# Tuning a minibinder against a bacterial pyrophosphokinase

The target was bacterial 2-amino-4-hydroxy-6-hydroxymethyldihydropteridine pyrophosphokinase.

Target sequence: MAEVYLSLGSNLGDREKYLKEAVKRLKSNRNIVLKNLSPIYETKPVGYLEQDNFLNAAILIETDLTPYELLDVTTSIEAELKRERTIKWGPRTIDIDILLYDGFILHDEKLTIPHPHMWERVFVLIPLRDINPSLNKNGLSIDELIQRLIDKQGVWLYKKDWCEEV

Starting binder: QKRLTVAEMKAYAAGNPQGQKILRELLKDFIKRSGSISISIDKESLARFLERQKKRAEAREAAAQ

In silico complex, binder last:
Amino acid sequence: MAEVYLSLGSNLGDREKYLKEAVKRLKSNRNIVLKNLSPIYETKPVGYLEQDNFLNAAILIETDLTPYELLDVTTSIEAELKRERTIKWGPRTIDIDILLYDGFILHDEKLTIPHPHMWERVFVLIPLRDINPSLNKNGLSIDELIQRLIDKQGVWLYKKDWCEEV
Amino acid sequence: QKRLTVAEMKAYAAGNPQGQKILRELLKDFIKRSGSISISIDKESLARFLERQKKRAEAREAAAQ
């Protein structure tokens, strides 16, 4: 099965509920096995706009789905949870981003792997470090990447253990 | 770790008709959408990918009987 890292984010409505529902729907797919789940973190929104904080988590799955088949699944879950987008940086019910898919490097209009912004986002890197502290980009450890980011002050632990609730 | 281009992926699957079919299906939508291919993979990950898709195809065929 392919090893895949996903990022989850929600800043609209019952944010924790939307994270849990996303994980439950991923687990219900017979081609997906949940391998690891990070704590939930609360994070400041990007783009310096006034809006509610995000809840963010990272997950590790194993899957036989191809990258495009997996994108279809994550897109369907986002649609089912009725994501609303009024502006680019506005409130979001749930975002499910494919970060890494085994050893693939893929650039397409609808799918880019590794995710184009993952290495620049503390709210992605901190949950990822909990799942796999050995991740690196070009020899820089995930700890070093987190330490180098300008806006580190907007991420804190929200909920440590939620595995039994999904 | 050496990354394989599309041409090198096809060469890796040479003599493996099922692997060639799997690669064609993977690349089909990408080529159609972008007009160019920007995909690469290391050899070990390609081997795992082709083996996984082979097992899926066999399981689907067995279930259809």

All structures and binding effects described here came from computation, not measurement.

## The binder's central loop and its neighbours

The first candidate combined R33A and S40T, and the predicted verdict was improved binding. Binder Arg33 had formed a salt bridge with target Asp108 but also sat near the like-charged Lys110, and alanine removed both interactions. Thr40 kept serine's backbone hydrogen bond to target Ile105. Relief of repulsion may have helped, though neither mutation was tested alone. This candidate became the parent, the design on which further mutations were made.

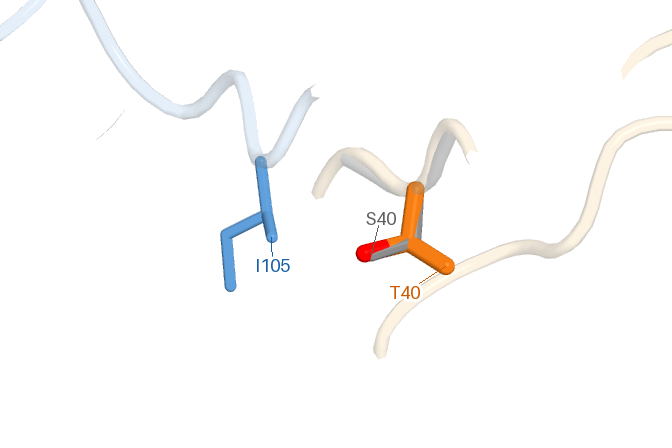
Binder mutation S40T beside target Ile105, with the old side chain gray, the new one orange and the target residue blue. Dashes in these pictures mark polar contacts in a single prediction; the text counts only contacts that most of the models share.

L26Y, D42Y and S45Y were tried together, and modelled binding dropped sharply. In the parent, Leu26 had rested against target Phe104, while Asp42 and Ser45 grazed target Gly103. The candidate could not be placed reliably, so crowding by the bulky rings was only a possible explanation. The parent was kept.

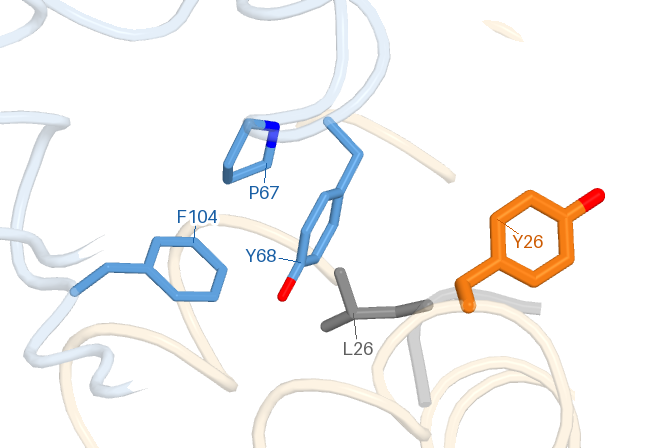
L26Y near target Pro67, Tyr68 and Phe104, with the variant laid onto the earlier design's pose.

When R3Y was applied, predicted binding stayed about flat. Tyrosine preserved the binder's packing against target Ile105 but lost arginine's hydrogen bond to the backbone of target Gly103. Binder Asp42 gained a backbone bond to that glycine, perhaps compensating. The mutation was not retained.

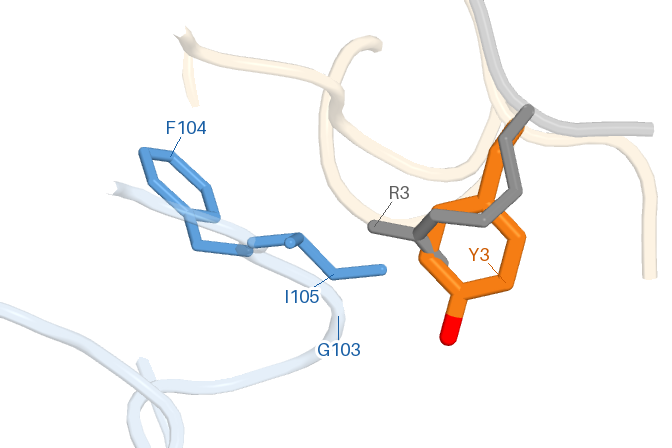
R3Y beside target Gly103, Phe104 and Ile105.

With L26I, T40Q and R48E, the binder's predicted hold loosened. Ile26 reached target Pro67 and Tyr101 as well as Phe104, and Gln40 kept the backbone bond to target Ile105. However, Glu48 lost arginine's salt bridge to target Asp102, an unfavorable partner for another acid, and the pose shifted. No single mutation could be blamed, and all were discarded.

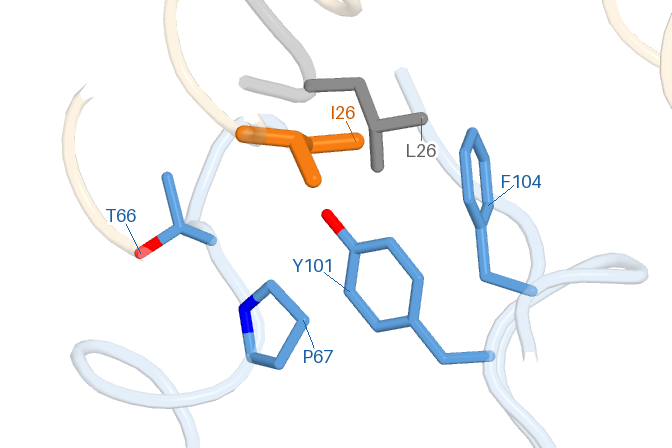
L26I among target Thr66, Pro67, Tyr101 and Phe104, with the old binder laid onto the new pose.

## The loop facing target residues 104 to 109

With I37P, the binder appeared in the model to bind more tightly. Isoleucine had only brushed target His107 and Asp108, whereas proline settled against Asp108. Binder Ser34 gained a hydrogen bond to target Glu109, although binder Phe30 lost its packing with target Tyr68 and Leu106. Proline restricts the backbone and may have steadied a useful loop shape. This became the parent.

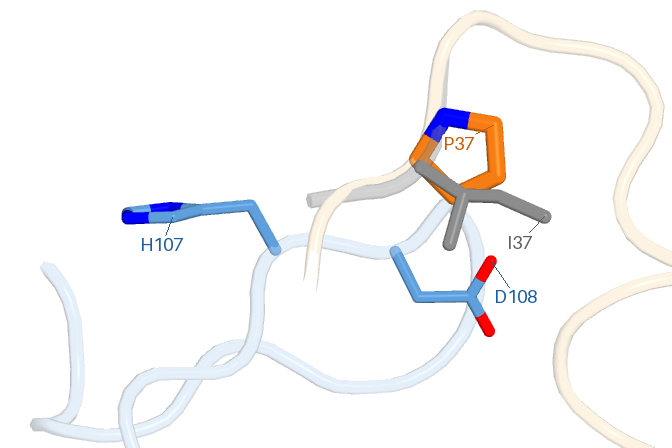
I37P beside target His107 and Asp108.

The computed verdict on A33S was also improved binding. The binder's alanine had made only glancing contact with target Asp108, while serine formed a hydrogen bond to target Glu109. A small hydroxyl-bearing side chain plausibly suited this acidic patch, and the mutation was carried forward.

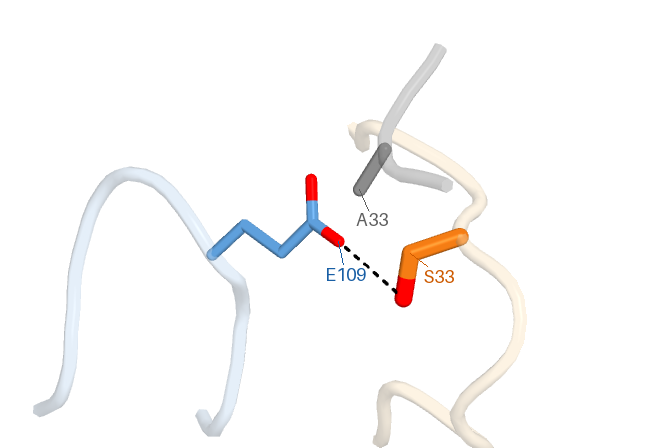
A33S beside target Glu109, with the old binder laid onto the new pose.

I39V was tried, and binding fell in the model. Like isoleucine, the binder's valine lay against target Phe104 and Leu106. The partners were unchanged, but with one carbon fewer, valine probably filled the hydrophobic space less well. Ile39 stayed.

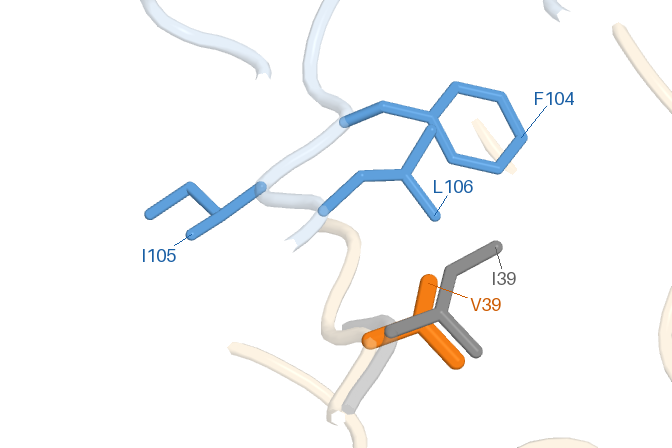
I39V beside target Phe104, Ile105 and Leu106.

## The binder's third helix and the loop before it

When S45A was applied, expected binding stayed about level. Both side chains nestled against target Gly103, suggesting that the binder did not need a hydroxyl here. The parent kept its serine.

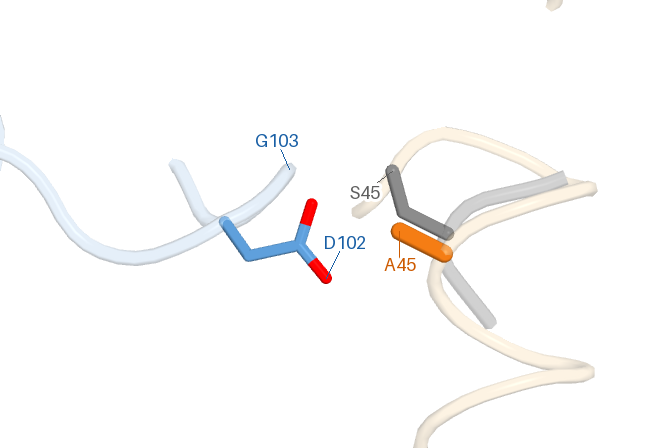
S45A near target Asp102 and Gly103.

With R48P, the modelled hold loosened greatly. Binder Arg48 had formed a salt bridge with target Asp102, and proline made no lasting contact. Proline also lacks the backbone amide hydrogen that a helix uses, so distortion of the third helix may have added to the loss. It was rejected.

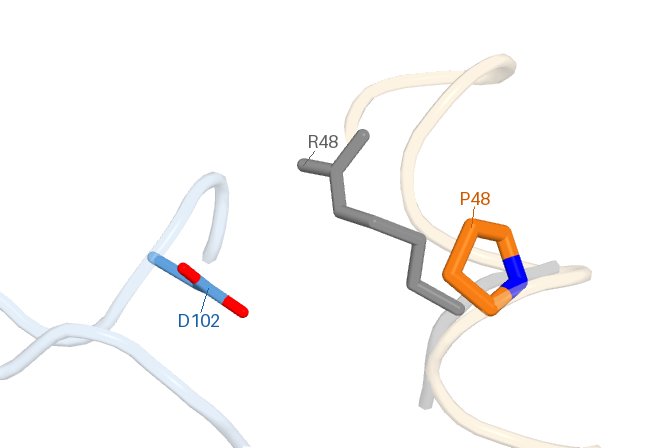
R48P near target Asp102.

With R52W, the binder appeared, by prediction, to bind about as tightly. Tryptophan gave up arginine's salt bridge to target Asp102 but still lay against target Met1 and Ala2. Its broad ring may have made up for the lost charge pairing. The parent was unchanged.

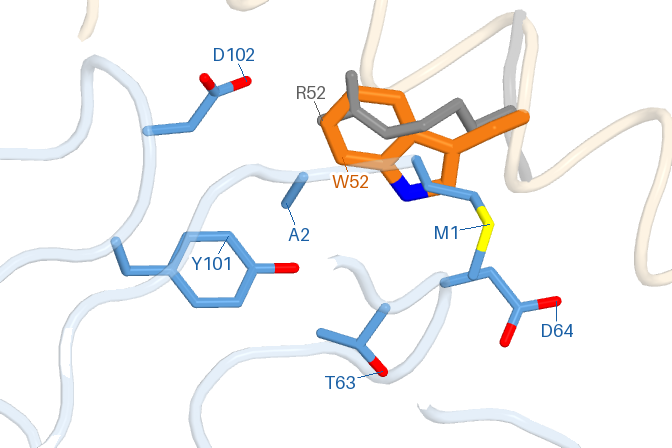
R52W among target Met1, Ala2, Thr63, Asp64, Tyr101 and Asp102.

For T40W, the predicted verdict was much weaker binding. Tryptophan kept the backbone bond to target Ile105 and added side-chain packing there, but the pose shifted. Binder Arg3, Arg48 and Phe49 lost their respective contacts with target Gly103, Asp102 and Thr66. The bulky ring seemed to gain local contact at the expense of the wider fit, so Thr40 remained.

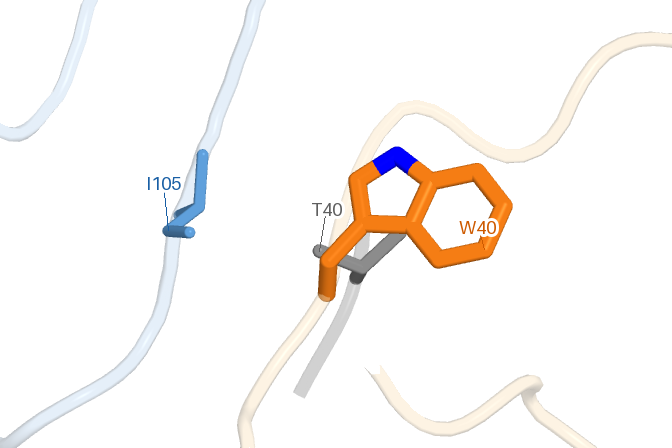
T40W beside target Ile105.

## The rim of the interface

F30N, S38E and R56Q were tried together, and computed binding rose. Binder Asn30 only skimmed target Tyr68, where phenylalanine had packed, and Glu38 lost serine's backbone bond to target His107. Binder Arg56 had contacted target Asp64 and Leu65 and formed a salt bridge with Glu69; glutamine instead hydrogen-bonded to target Glu62 and the Met1 backbone.

The pose shifted, bringing binder Met9 and Leu27 against target Phe104 in place of Leu26, while binder Arg48 lost its salt bridge. The gain may have come from this rearrangement and could not be assigned to one mutation. The candidate became the parent.

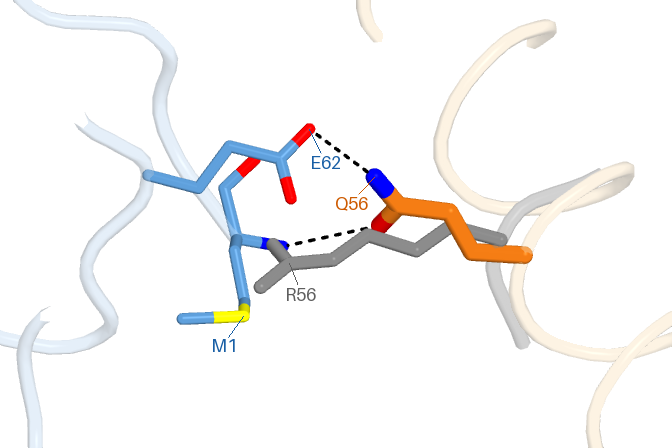
R56Q beside target Met1 and Glu62, with the old binder laid onto the new pose.

When Q18L was applied, predicted binding went down steeply. Gln18, in the binder's second helix, had no persistent target contact, and the leucine candidate could not be docked with certainty. The contacts did not explain the loss, and the mutation was dropped.

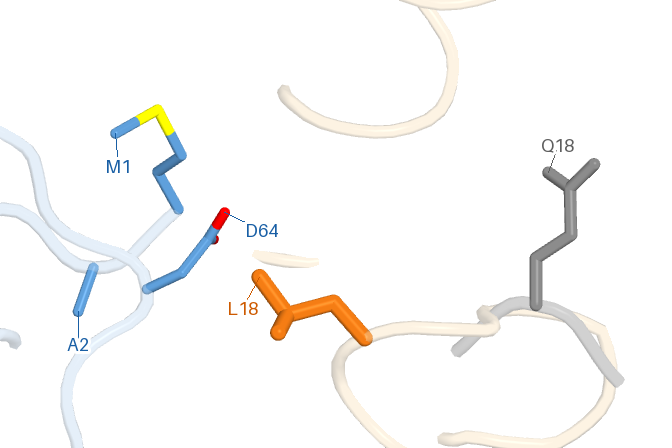
Q18L with target Met1, Ala2 and Asp64, the variant laid onto the earlier design's pose.

With S45R, the computed hold became far looser. Arginine pressed against target Gly103, which serine had only grazed in this parent, and binder Gln56 lost its hydrogen bond to target Glu62. Alongside the tolerated alanine and the earlier tyrosine-containing candidate, this suggested little room for bulk at position 45. Serine stayed.

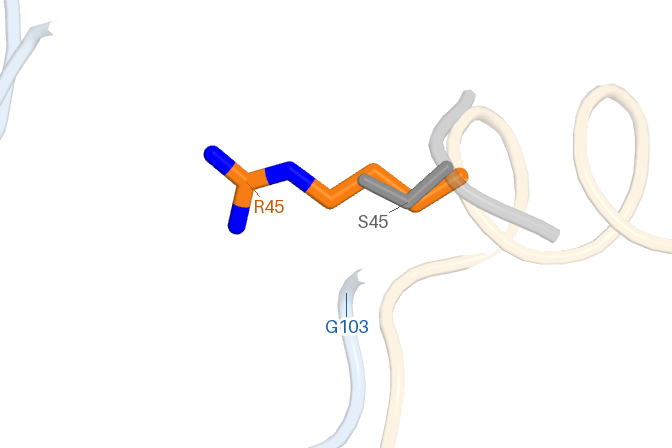
S45R beside target Gly103.

## The binder's N-terminus and loops

With K2E, S33A and D42T, the binder appeared in the model to bind far less tightly. None of these positions held a stable target contact before or after, as Ser33 no longer bonded to target Glu109 in this parent. Elsewhere, binder Leu26 replaced Leu27 against target Phe104, and binder Lys28 left target Thr66. Any effect was presumably indirect, and the mutations were set aside.

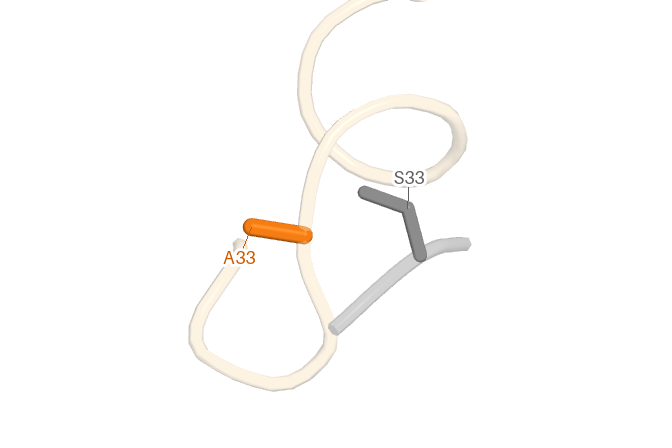
S33A, with the old binder laid onto the new pose and no target residue close enough to be drawn.

For R3P with D42T, the modelled verdict was weaker binding. Proline lost the packing that binder Arg3 had made with target Ile105, while position 42 remained out of contact. Binder Met9 and Leu27 also left target Phe104, which Leu26 regained. Losing the Ile105 contact, which tyrosine had preserved, may have mattered, but D42T could equally have contributed. Neither was kept.

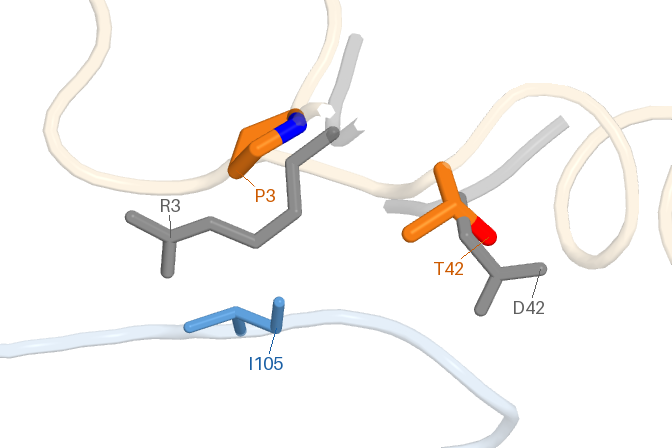
R3P and D42T, shown with target Ile105.

## What the predictions favor at this surface

The best design was the parent produced by F30N, S38E and R56Q, which also carried Ser33, Pro37 and Thr40. It was predicted to bind far better than the starting binder, with a confidently modelled interface.

Final binder: QKRLTVAEMKAYAAGNPQGQKILRELLKDNIKSSGSPEITIDKESLARFLERQKKQAEAREAAAQ

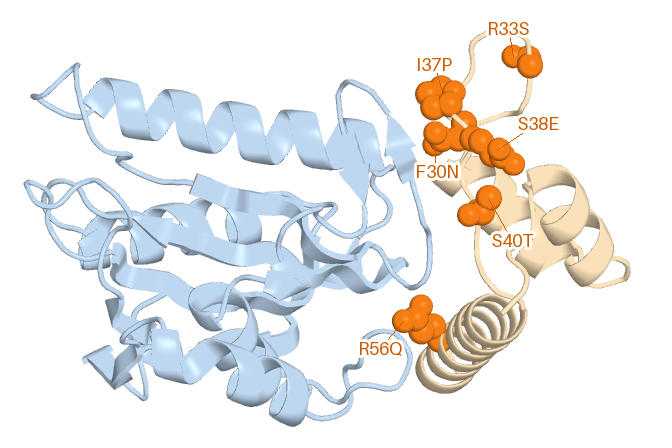
The whole final complex, with the target pale blue, the binder pale orange and side chains that differ from the start as orange spheres.

The predictions favored a hydrophobic cluster around target Phe104, supplied by binder Met9, Leu27, Ile39, Ile41 and Phe49. Ile39 also reached target Leu106 and did better than the shorter valine. Beside this cluster, they favored a modest side chain at binder position 40, whose backbone bonded to target Ile105, and proline at 37 against target Asp108. Either arginine or tyrosine at binder position 3 could cover Ile105.

Polar contacts lined the rim. Binder Lys28 paired with target Glu69, Asp29 with target Thr66, Arg52 with target Glu3 and Asp102, and Gln56 with target Met1 and Glu62. Some salt bridges proved dispensable, and serine's advantage at binder position 33 was shown only before the pose shifted.

The predictions favored a small residue such as serine or alanine at binder position 45, facing target Gly103. They argued against arginine there, tryptophan at 40, proline at helical position 48 and leucine in place of Gln18.